The target was the ChrB C-terminal domain-containing protein.

Target sequence: MKWITREHGNVDRVACPWFIKKFIDPAAEFIFVPRDEVLTKAKELNAKSYDAKGADFSHGETPEGEVCTFITLMKKHNLWGKDPALDLIAKIVSTADVDDERSAYHEPEGIGLNAIAHGFATMTKDDHQKLDWEFPLYDALYEWAKEKVKRTGE

Starting minibinder: SNYSEKELKKLADKLVDEAKGDRDKIDAALSDFNDDDLSAFVAAIVKVAVKYLKAGDKKRAGLVALLGLYVEAIGEERRKRRKAASQ

Co-folded model of the target and the binder:
Amino acid sequence: MKWITREHGNVDRVACPWFIKKFIDPAAEFIFVPRDEVLTKAKELNAKSYDAKGADFSHGETPEGEVCTFITLMKKHNLWGKDPALDLIAKIVSTADVDDERSAYHEPEGIGLNAIAHGFATMTKDDHQKLDWEFPLYDALYEWAKEKVKRTGE
Amino acid sequence: SNYSEKELKKLADKLVDEAKGDRDKIDAALSDFNDDDLSAFVAAIVKVAVKYLKAGDKKRAGLVALLGLYVEAIGEERRKRRKAASQ
Repeated sequence: MKWITREHGNVDRVACPWFIKKFIDPAAEFIFVPRDEVLTKAKELNAKSYDAKGADFSHGETPEGEVCTFITLMKKHNLWGKDPALDLIAKIVSTADVDDERSAYHEPEGIGLNAIAHGFATMTKDDHQKLDWEFPLYDALYEWAKEKVKRTGE
Repeated sequence: SNYSEKELKKLADKLVDEAKGDRDKIDAALSDFNDDDLSAFVAAIVKVAVKYLKAGDKKRAGLVALLGLYVEAIGEERRKRRKAASQ
């Protein structure tokens, strides 16, 4: 399936593709367009839209604050609360993506994720290369999260 | 920074192998680093990760980038502790 968002991605617009490809749609094709074209191109291409104003999947609200698109994708696909390691990644991503004052989550690894994402943004030539270079980071983070929840689940 | 880029790149590879994702071991290894050293280390880590990506070693690149995530998180926690202690 085609998945479309705004070009010049931040944390959520890399993390969401990783989640979609790994857990939702292994055949996912990711499309990046100017902000003003997302909804129009989504209709033309019969694509699902994410992390843009009026998109099929966007930031959410909880009593504790705002959550990122990664979390809303998990909830819509019935994965939230089912995999403690994935929940931890989602909280880290949400911490990195949502301003601290509004955020429902404050994971210390979120600051690090934000900083590393900015480092890659300066060294990559487009959004497709960002995905290619950052997906290995999310794979490593997922393995780490599995080990961490094992230790704390004792 | 009190460390050269070459030294910091070597340290990144060493910590990936030796600490195996143990945040406390990473924190201990960096106990003498000030904020400028930590910043320089994150920058060097990104360059090492990019080197492995260009060589096609995606798994190692991911582990190196994950180290950078931890180094930045450690630095932020140290800064928060200093701020809390001063006020």

All structures and binding effects described here were predicted by computation, and none was measured.

The first step was K58N in the binder: predicted to be a far poorer binder than the starting design. Lys58, on binder helix 4, had formed a salt bridge with the target's Asp132 and rested against its Pro136. With asparagine there, the binder could not be placed on the target with confidence. Asparagine is uncharged and much shorter than lysine, so it probably could not stand in as a partner for the aspartate.

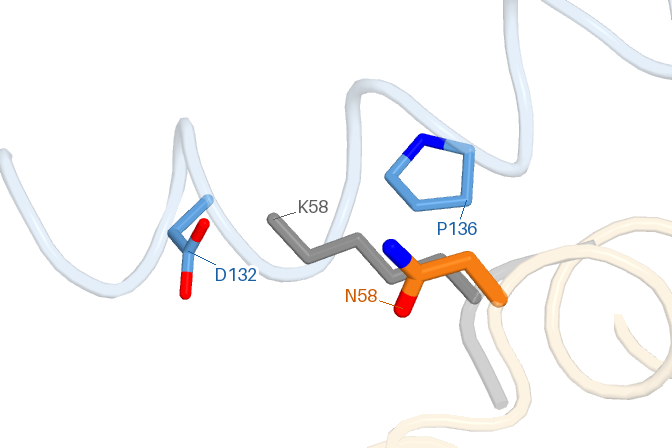
K58N laid onto the earlier design's pose, with the old side chain in gray, the new one in orange, and target residues Asp132 and Pro136 in blue. Throughout, dashed lines are the polar contacts of just the one model drawn; only those that persist from model to model count as bonds in the text.

L66R was likely a major setback. Leu66, also on binder helix 4, had sat against a hydrophobic patch formed by the target's Ala140, Leu141 and Trp144, and the arginine variant gave no reliable model of the complex. Pressing a long, charged side chain onto that patch would presumably strip it of water with little in return.

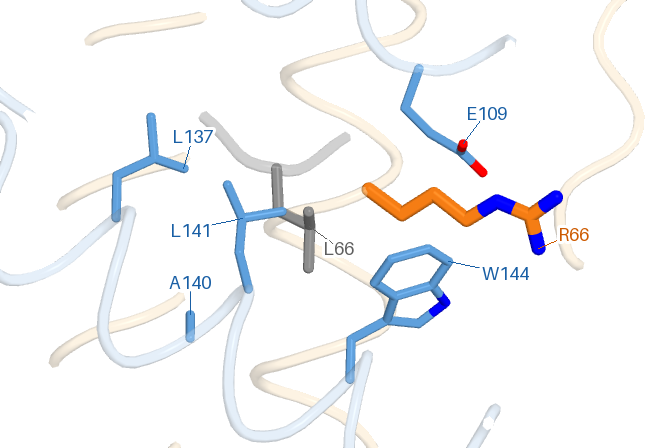
L66R, shown with target residues Glu109, Leu137, Ala140, Leu141 and Trp144.

The A73L replacement was predicted to enhance affinity for the target. Ala73 on binder helix 4 had only grazed the target's Pro108, Glu109 and Gly112, whereas leucine reached far enough to lie against Pro108 and Glu109. Elsewhere, binder Lys54 gained contact with target Trp133, and binder Leu66 lost contact with target Leu141. The larger side chain probably filled space that alanine had left open. This variant became the running best.

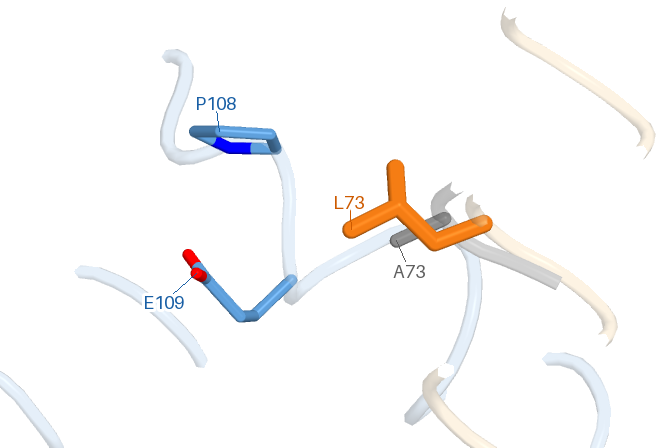
A73L, shown with target residues Pro108 and Glu109.

Next came L69P in the binder: expected to be a much poorer binder than the running best. Leu69 on helix 4 had nestled against the target's Glu109, Gly112 and Leu113, and no dependable binding arrangement emerged with proline. Proline lacks the backbone amide hydrogen that a helix relies on, so it may have distorted helix 4 as well as removing the leucine's contacts.

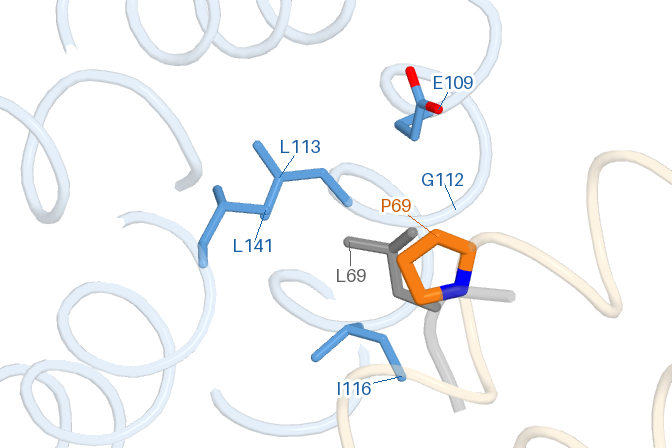
L69P among target residues Glu109, Gly112, Leu113, Ile116 and Leu141.

G62K was likely a severe setback. Gly62 on binder helix 4 had lain just within reach of the target's Pro136, Leu137 and Ala140. With lysine, the position of the binder became uncertain. A glycine with so little contact can mark either spare room or a very close approach between two helices, and this result suggested the latter.

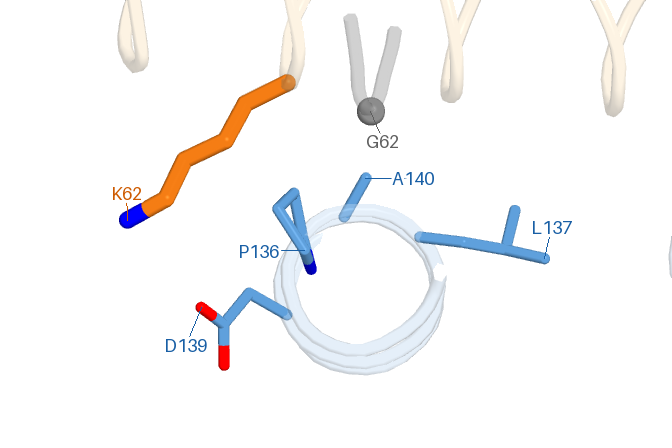
G62K beside target residues Pro136, Leu137, Asp139 and Ala140.

The G68F replacement sharply reduced predicted affinity for the target. Gly68 on binder helix 4 had made only glancing contact with the target's Ile116, and the phenylalanine variant yielded no trustworthy complex. An aromatic ring is a reasonable chemical partner for isoleucine, so the difficulty was more plausibly a lack of room, either at the interface or within the binder.

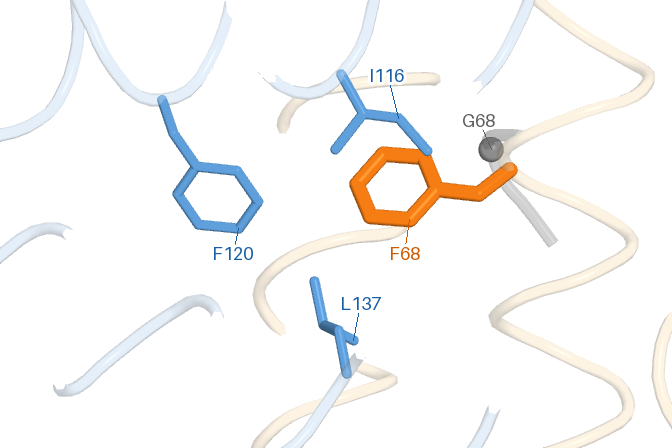
G68F, shown with target residues Ile116, Phe120 and Leu137.

L69R in the binder was predicted to give far weaker binding than the running best. Leu69 had supplied a compact nonpolar surface against the target's Glu109, Gly112 and Leu113, and with arginine the binder found no convincing position. Although Glu109 offered an opposite charge nearby, arginine was probably too long and polar to lie so close to the target helix.

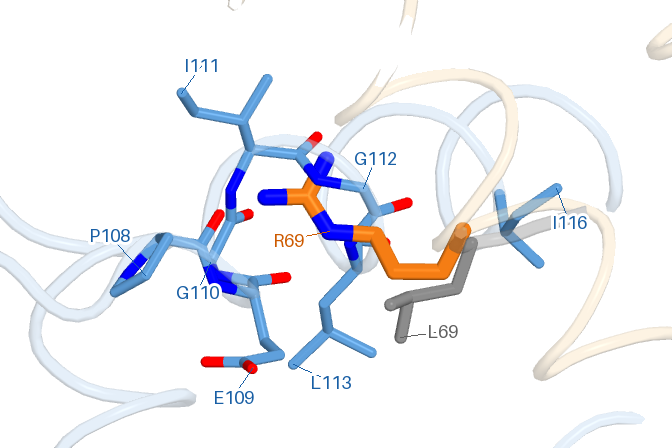
L69R laid onto the earlier design's pose, with target residues including Glu109, Gly112, Leu113 and Ile116.

L69H was likely a large setback. Histidine took the place of the binder leucine that had covered the target's Glu109, Gly112 and Leu113, and the modelled complex was too uncertain for new contacts to be read. Histidine is nearer to leucine in size than arginine is, which suggested that polarity and shape mattered here as well as length.

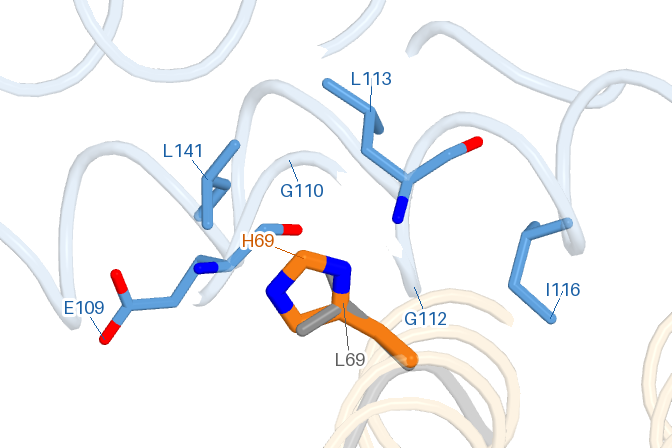
L69H among target residues including Glu109, Gly112, Leu113 and Ile116.

The L66S replacement was predicted to reduce affinity for the target greatly. In the running best, binder Leu66 leaned on the target's Ala140, while the serine variant could not be positioned reliably. Serine is small and polar and would probably leave this hydrophobic patch uncovered. Together with the arginine result, this pointed to a need for a nonpolar side chain of suitable size.

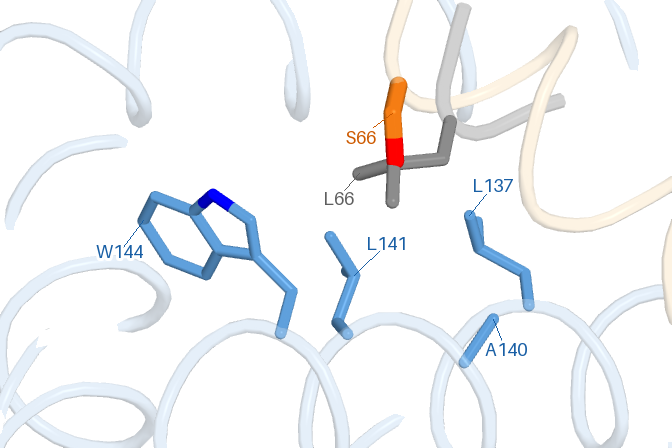
L66S facing target residues Leu137, Ala140, Leu141 and Trp144.

The following step was G62I in the binder: predicted to be a far poorer binder than the running best. Where glycine had skimmed the target's Pro136, Leu137 and Ala140, isoleucine left the binding arrangement unresolved. A hydrophobic side chain had now fared as badly as lysine, despite the nonpolar surroundings, so bulk seemed a better explanation than charge.

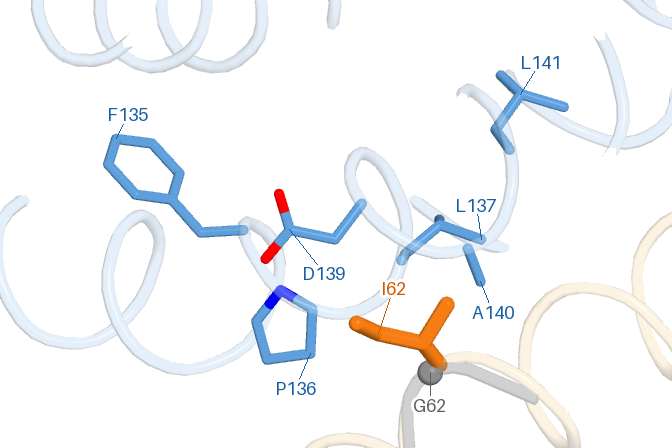
G62I laid onto the earlier design's pose, with target residues including Pro136, Leu137 and Ala140.

G68A was likely a substantial setback. The added methyl group rested on the target's Ile116, which glycine had hardly reached, and binder Leu66 regained target Leu141. However, binder Lys54, Ala65 and Leu69 lost their contacts with target Trp133, Phe120 and Gly112, respectively. Even a methyl group appeared to shift how the binder sat, in keeping with the crowding inferred for phenylalanine at this position.

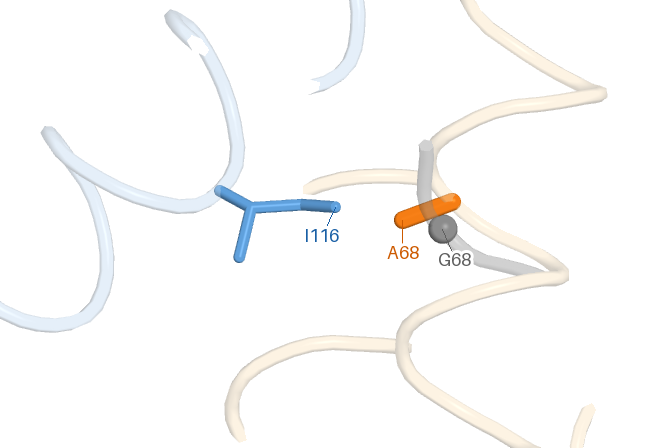
G68A beside target residue Ile116.

The E76I replacement strongly reduced computed affinity for the target. Glu76 on binder helix 4 had lain against the target's Ile111, and isoleucine did the same. Elsewhere, binder Leu53 parted from target Phe120, and binder Tyr70 from target Glu109. These changes did not clearly explain so large a drop, though glutamate may be better suited to a partly exposed position at the edge of the interface.

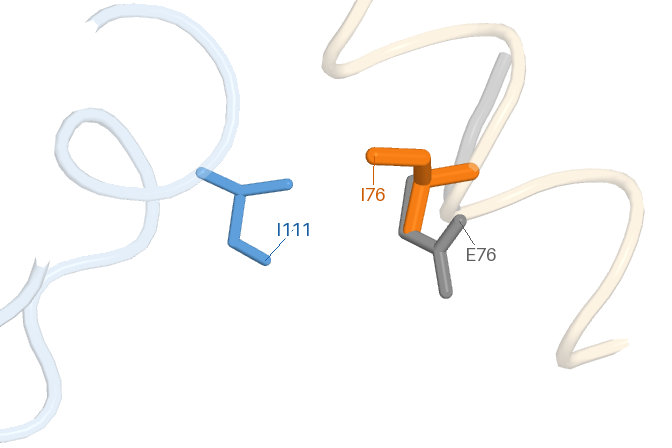
E76I beside target residue Ile111.

G62W in the binder was expected to give much weaker binding than the running best. The largest side chain replaced a glycine that had just brushed the target's Pro136, Leu137 and Ala140, and no credible complex resulted. Charged, aliphatic and aromatic residues had all behaved alike here, most simply because none could fit between the two helices.

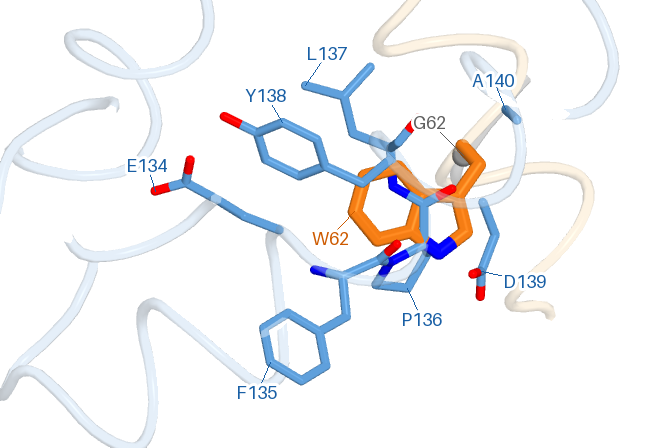
G62W laid onto the earlier design's pose, with target residues Glu134 through Ala140.

L69V was likely an improvement. Valine kept the leucine's contacts with the target's Glu109, Gly112 and Leu113 and added Ile116, while binder Leu66 settled against target Trp144. Unlike arginine and histidine, valine is small and nonpolar, and unlike proline it preserves backbone hydrogen bonding. Its shorter side chain may have let helix 4 sit more snugly on the target. L69V joined A73L in the running best.

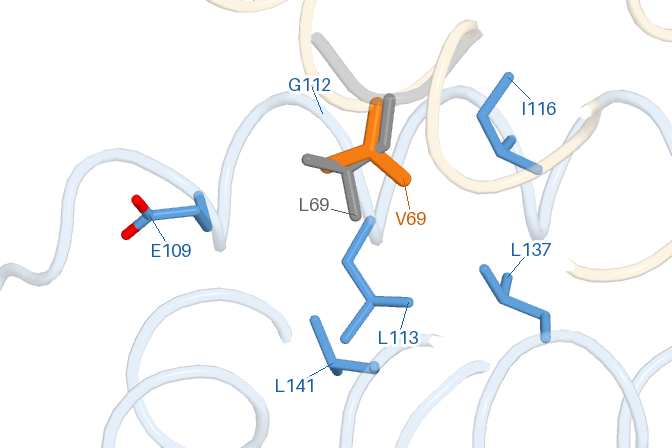
L69V among target residues Glu109, Gly112, Leu113, Ile116, Leu137 and Leu141.

The L66M replacement was predicted to cut affinity for the target steeply. Binder Leu66 had contacted the target's Ala140 and Trp144, and methionine kept Trp144 but traded Ala140 for Leu141. Binder Val46 picked up target Phe120, but binder Lys58 lost its salt bridge to target Asp132, and binder Lys54 and Val69 drew away from target Trp133 and Leu113, respectively. Hydrophobicity alone was apparently not enough at position 66, where leucine's branched shape may have helped align the rest of the interface.

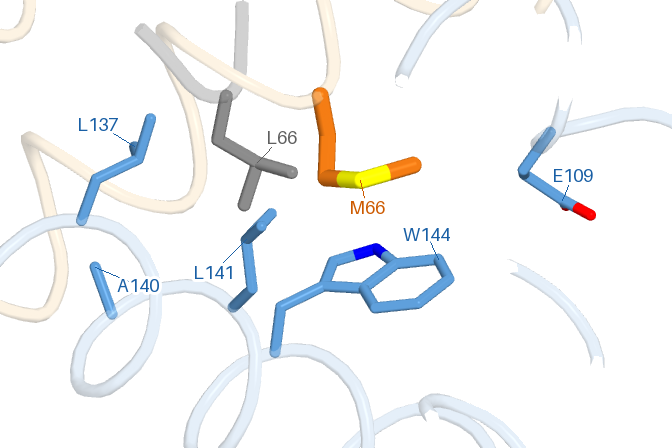
L66M, shown with target residues Glu109, Leu137, Ala140, Leu141 and Trp144.

Then came V46N in the binder: predicted to be a far poorer binder than the running best. Val46 on helix 3 had covered the target's Gly119, and asparagine touched its Met123 instead. Binder Val50 and Leu53 both lost target Phe120, and binder Glu72 lost target Gly112. A polar amide was probably a poor match for this largely nonpolar surface, which offered it little hydrogen bonding.

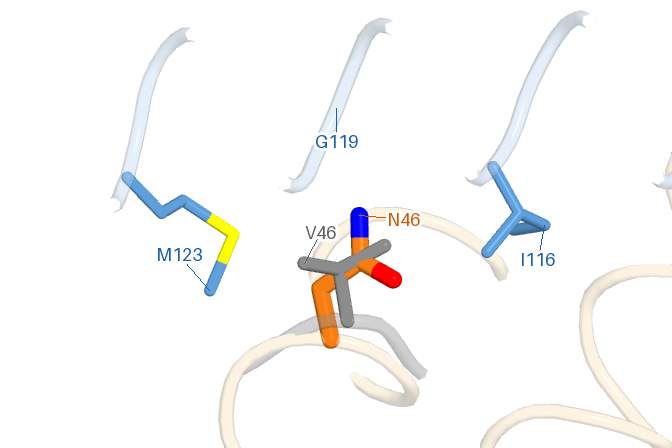
V46N facing target residues Ile116, Gly119 and Met123.

V46M was likely an improvement. Where valine had met only the target's Gly119, methionine stretched across Ile116, Gly119, Phe120 and Met123. Binder Leu66 also gained target Leu137 and Leu141, although binder Val50 lost target Phe120 and binder Glu72 lost target Gly112. Both losses had also occurred with asparagine, so the difference plausibly lay in how well a long, flexible, nonpolar side chain filled the hollow around Gly119. V46M was carried into the running best.

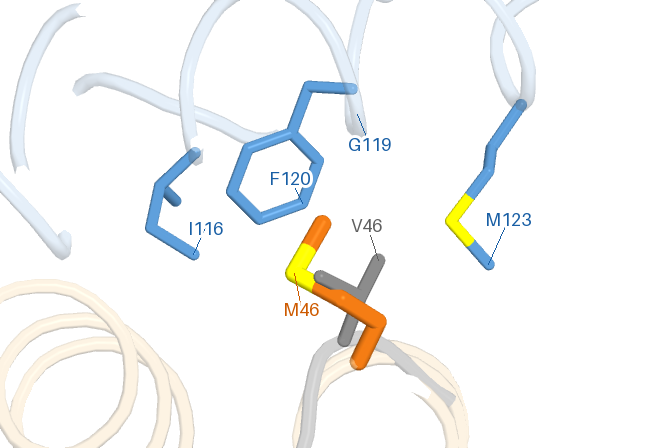
V46M facing target residues Ile116, Gly119, Phe120 and Met123.

The L53S replacement was predicted to be roughly neutral for affinity to the target. Leu53 on binder helix 3 had rested on the target's Trp133, and serine kept that contact, while binder Val69 gained target Leu137. The leucine's bulk therefore seemed to contribute little in this design. The running best stayed as it was, with Leu53.

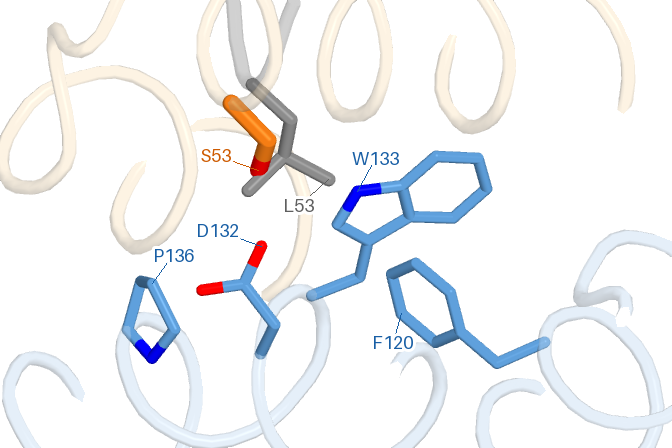
L53S, shown with target residues Phe120, Asp132, Trp133 and Pro136.

The best design of the series combined V46M, L69V and A73L, and was predicted to bind far better than the starting design.

Final sequence: SNYSEKELKKLADKLVDEAKGDRDKIDAALSDFNDDDLSAFVAAIMKVAVKYLKAGDKKRAGLVALLGVYVELIGEERRKRRKAASQ

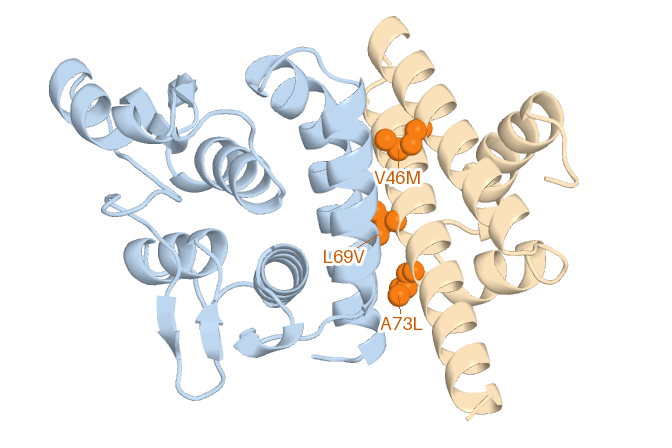
The whole final complex, with the target in pale blue, the binder in pale orange, and the side chains changed by V46M, L69V and A73L as orange spheres.

Overall, the predictions favored a closely fitted, mostly nonpolar face on binder helices 3 and 4, with side-chain size matched to each site. They preferred a long, flexible methionine at position 46 over the target's Ile116, Gly119, Phe120 and Met123, and leucine at 66 against its Leu137, Ala140, Leu141 and Trp144. A compact valine did best at 69, beside target Gly112, Leu113 and Ile116, and leucine at 73 supplied the reach to target Pro108. Toward the edges, they favored keeping binder Lys58 for its salt bridge to target Asp132, and binder Glu76 beside target Ile111. Binder Val50, Ala65 and Tyr70 also lined the interface, the last with a hydrogen bond to target Trp144, but were never varied, while position 53 accepted either leucine or serine.

The predictions weighed against polar or charged residues at binder positions 46, 66 and 69, and against proline at 69, methionine at 66, asparagine at 58 and isoleucine at 76. They also favored leaving binder Gly62 and Gly68 alone: every larger residue tried there, even alanine at 68, was expected to weaken binding greatly.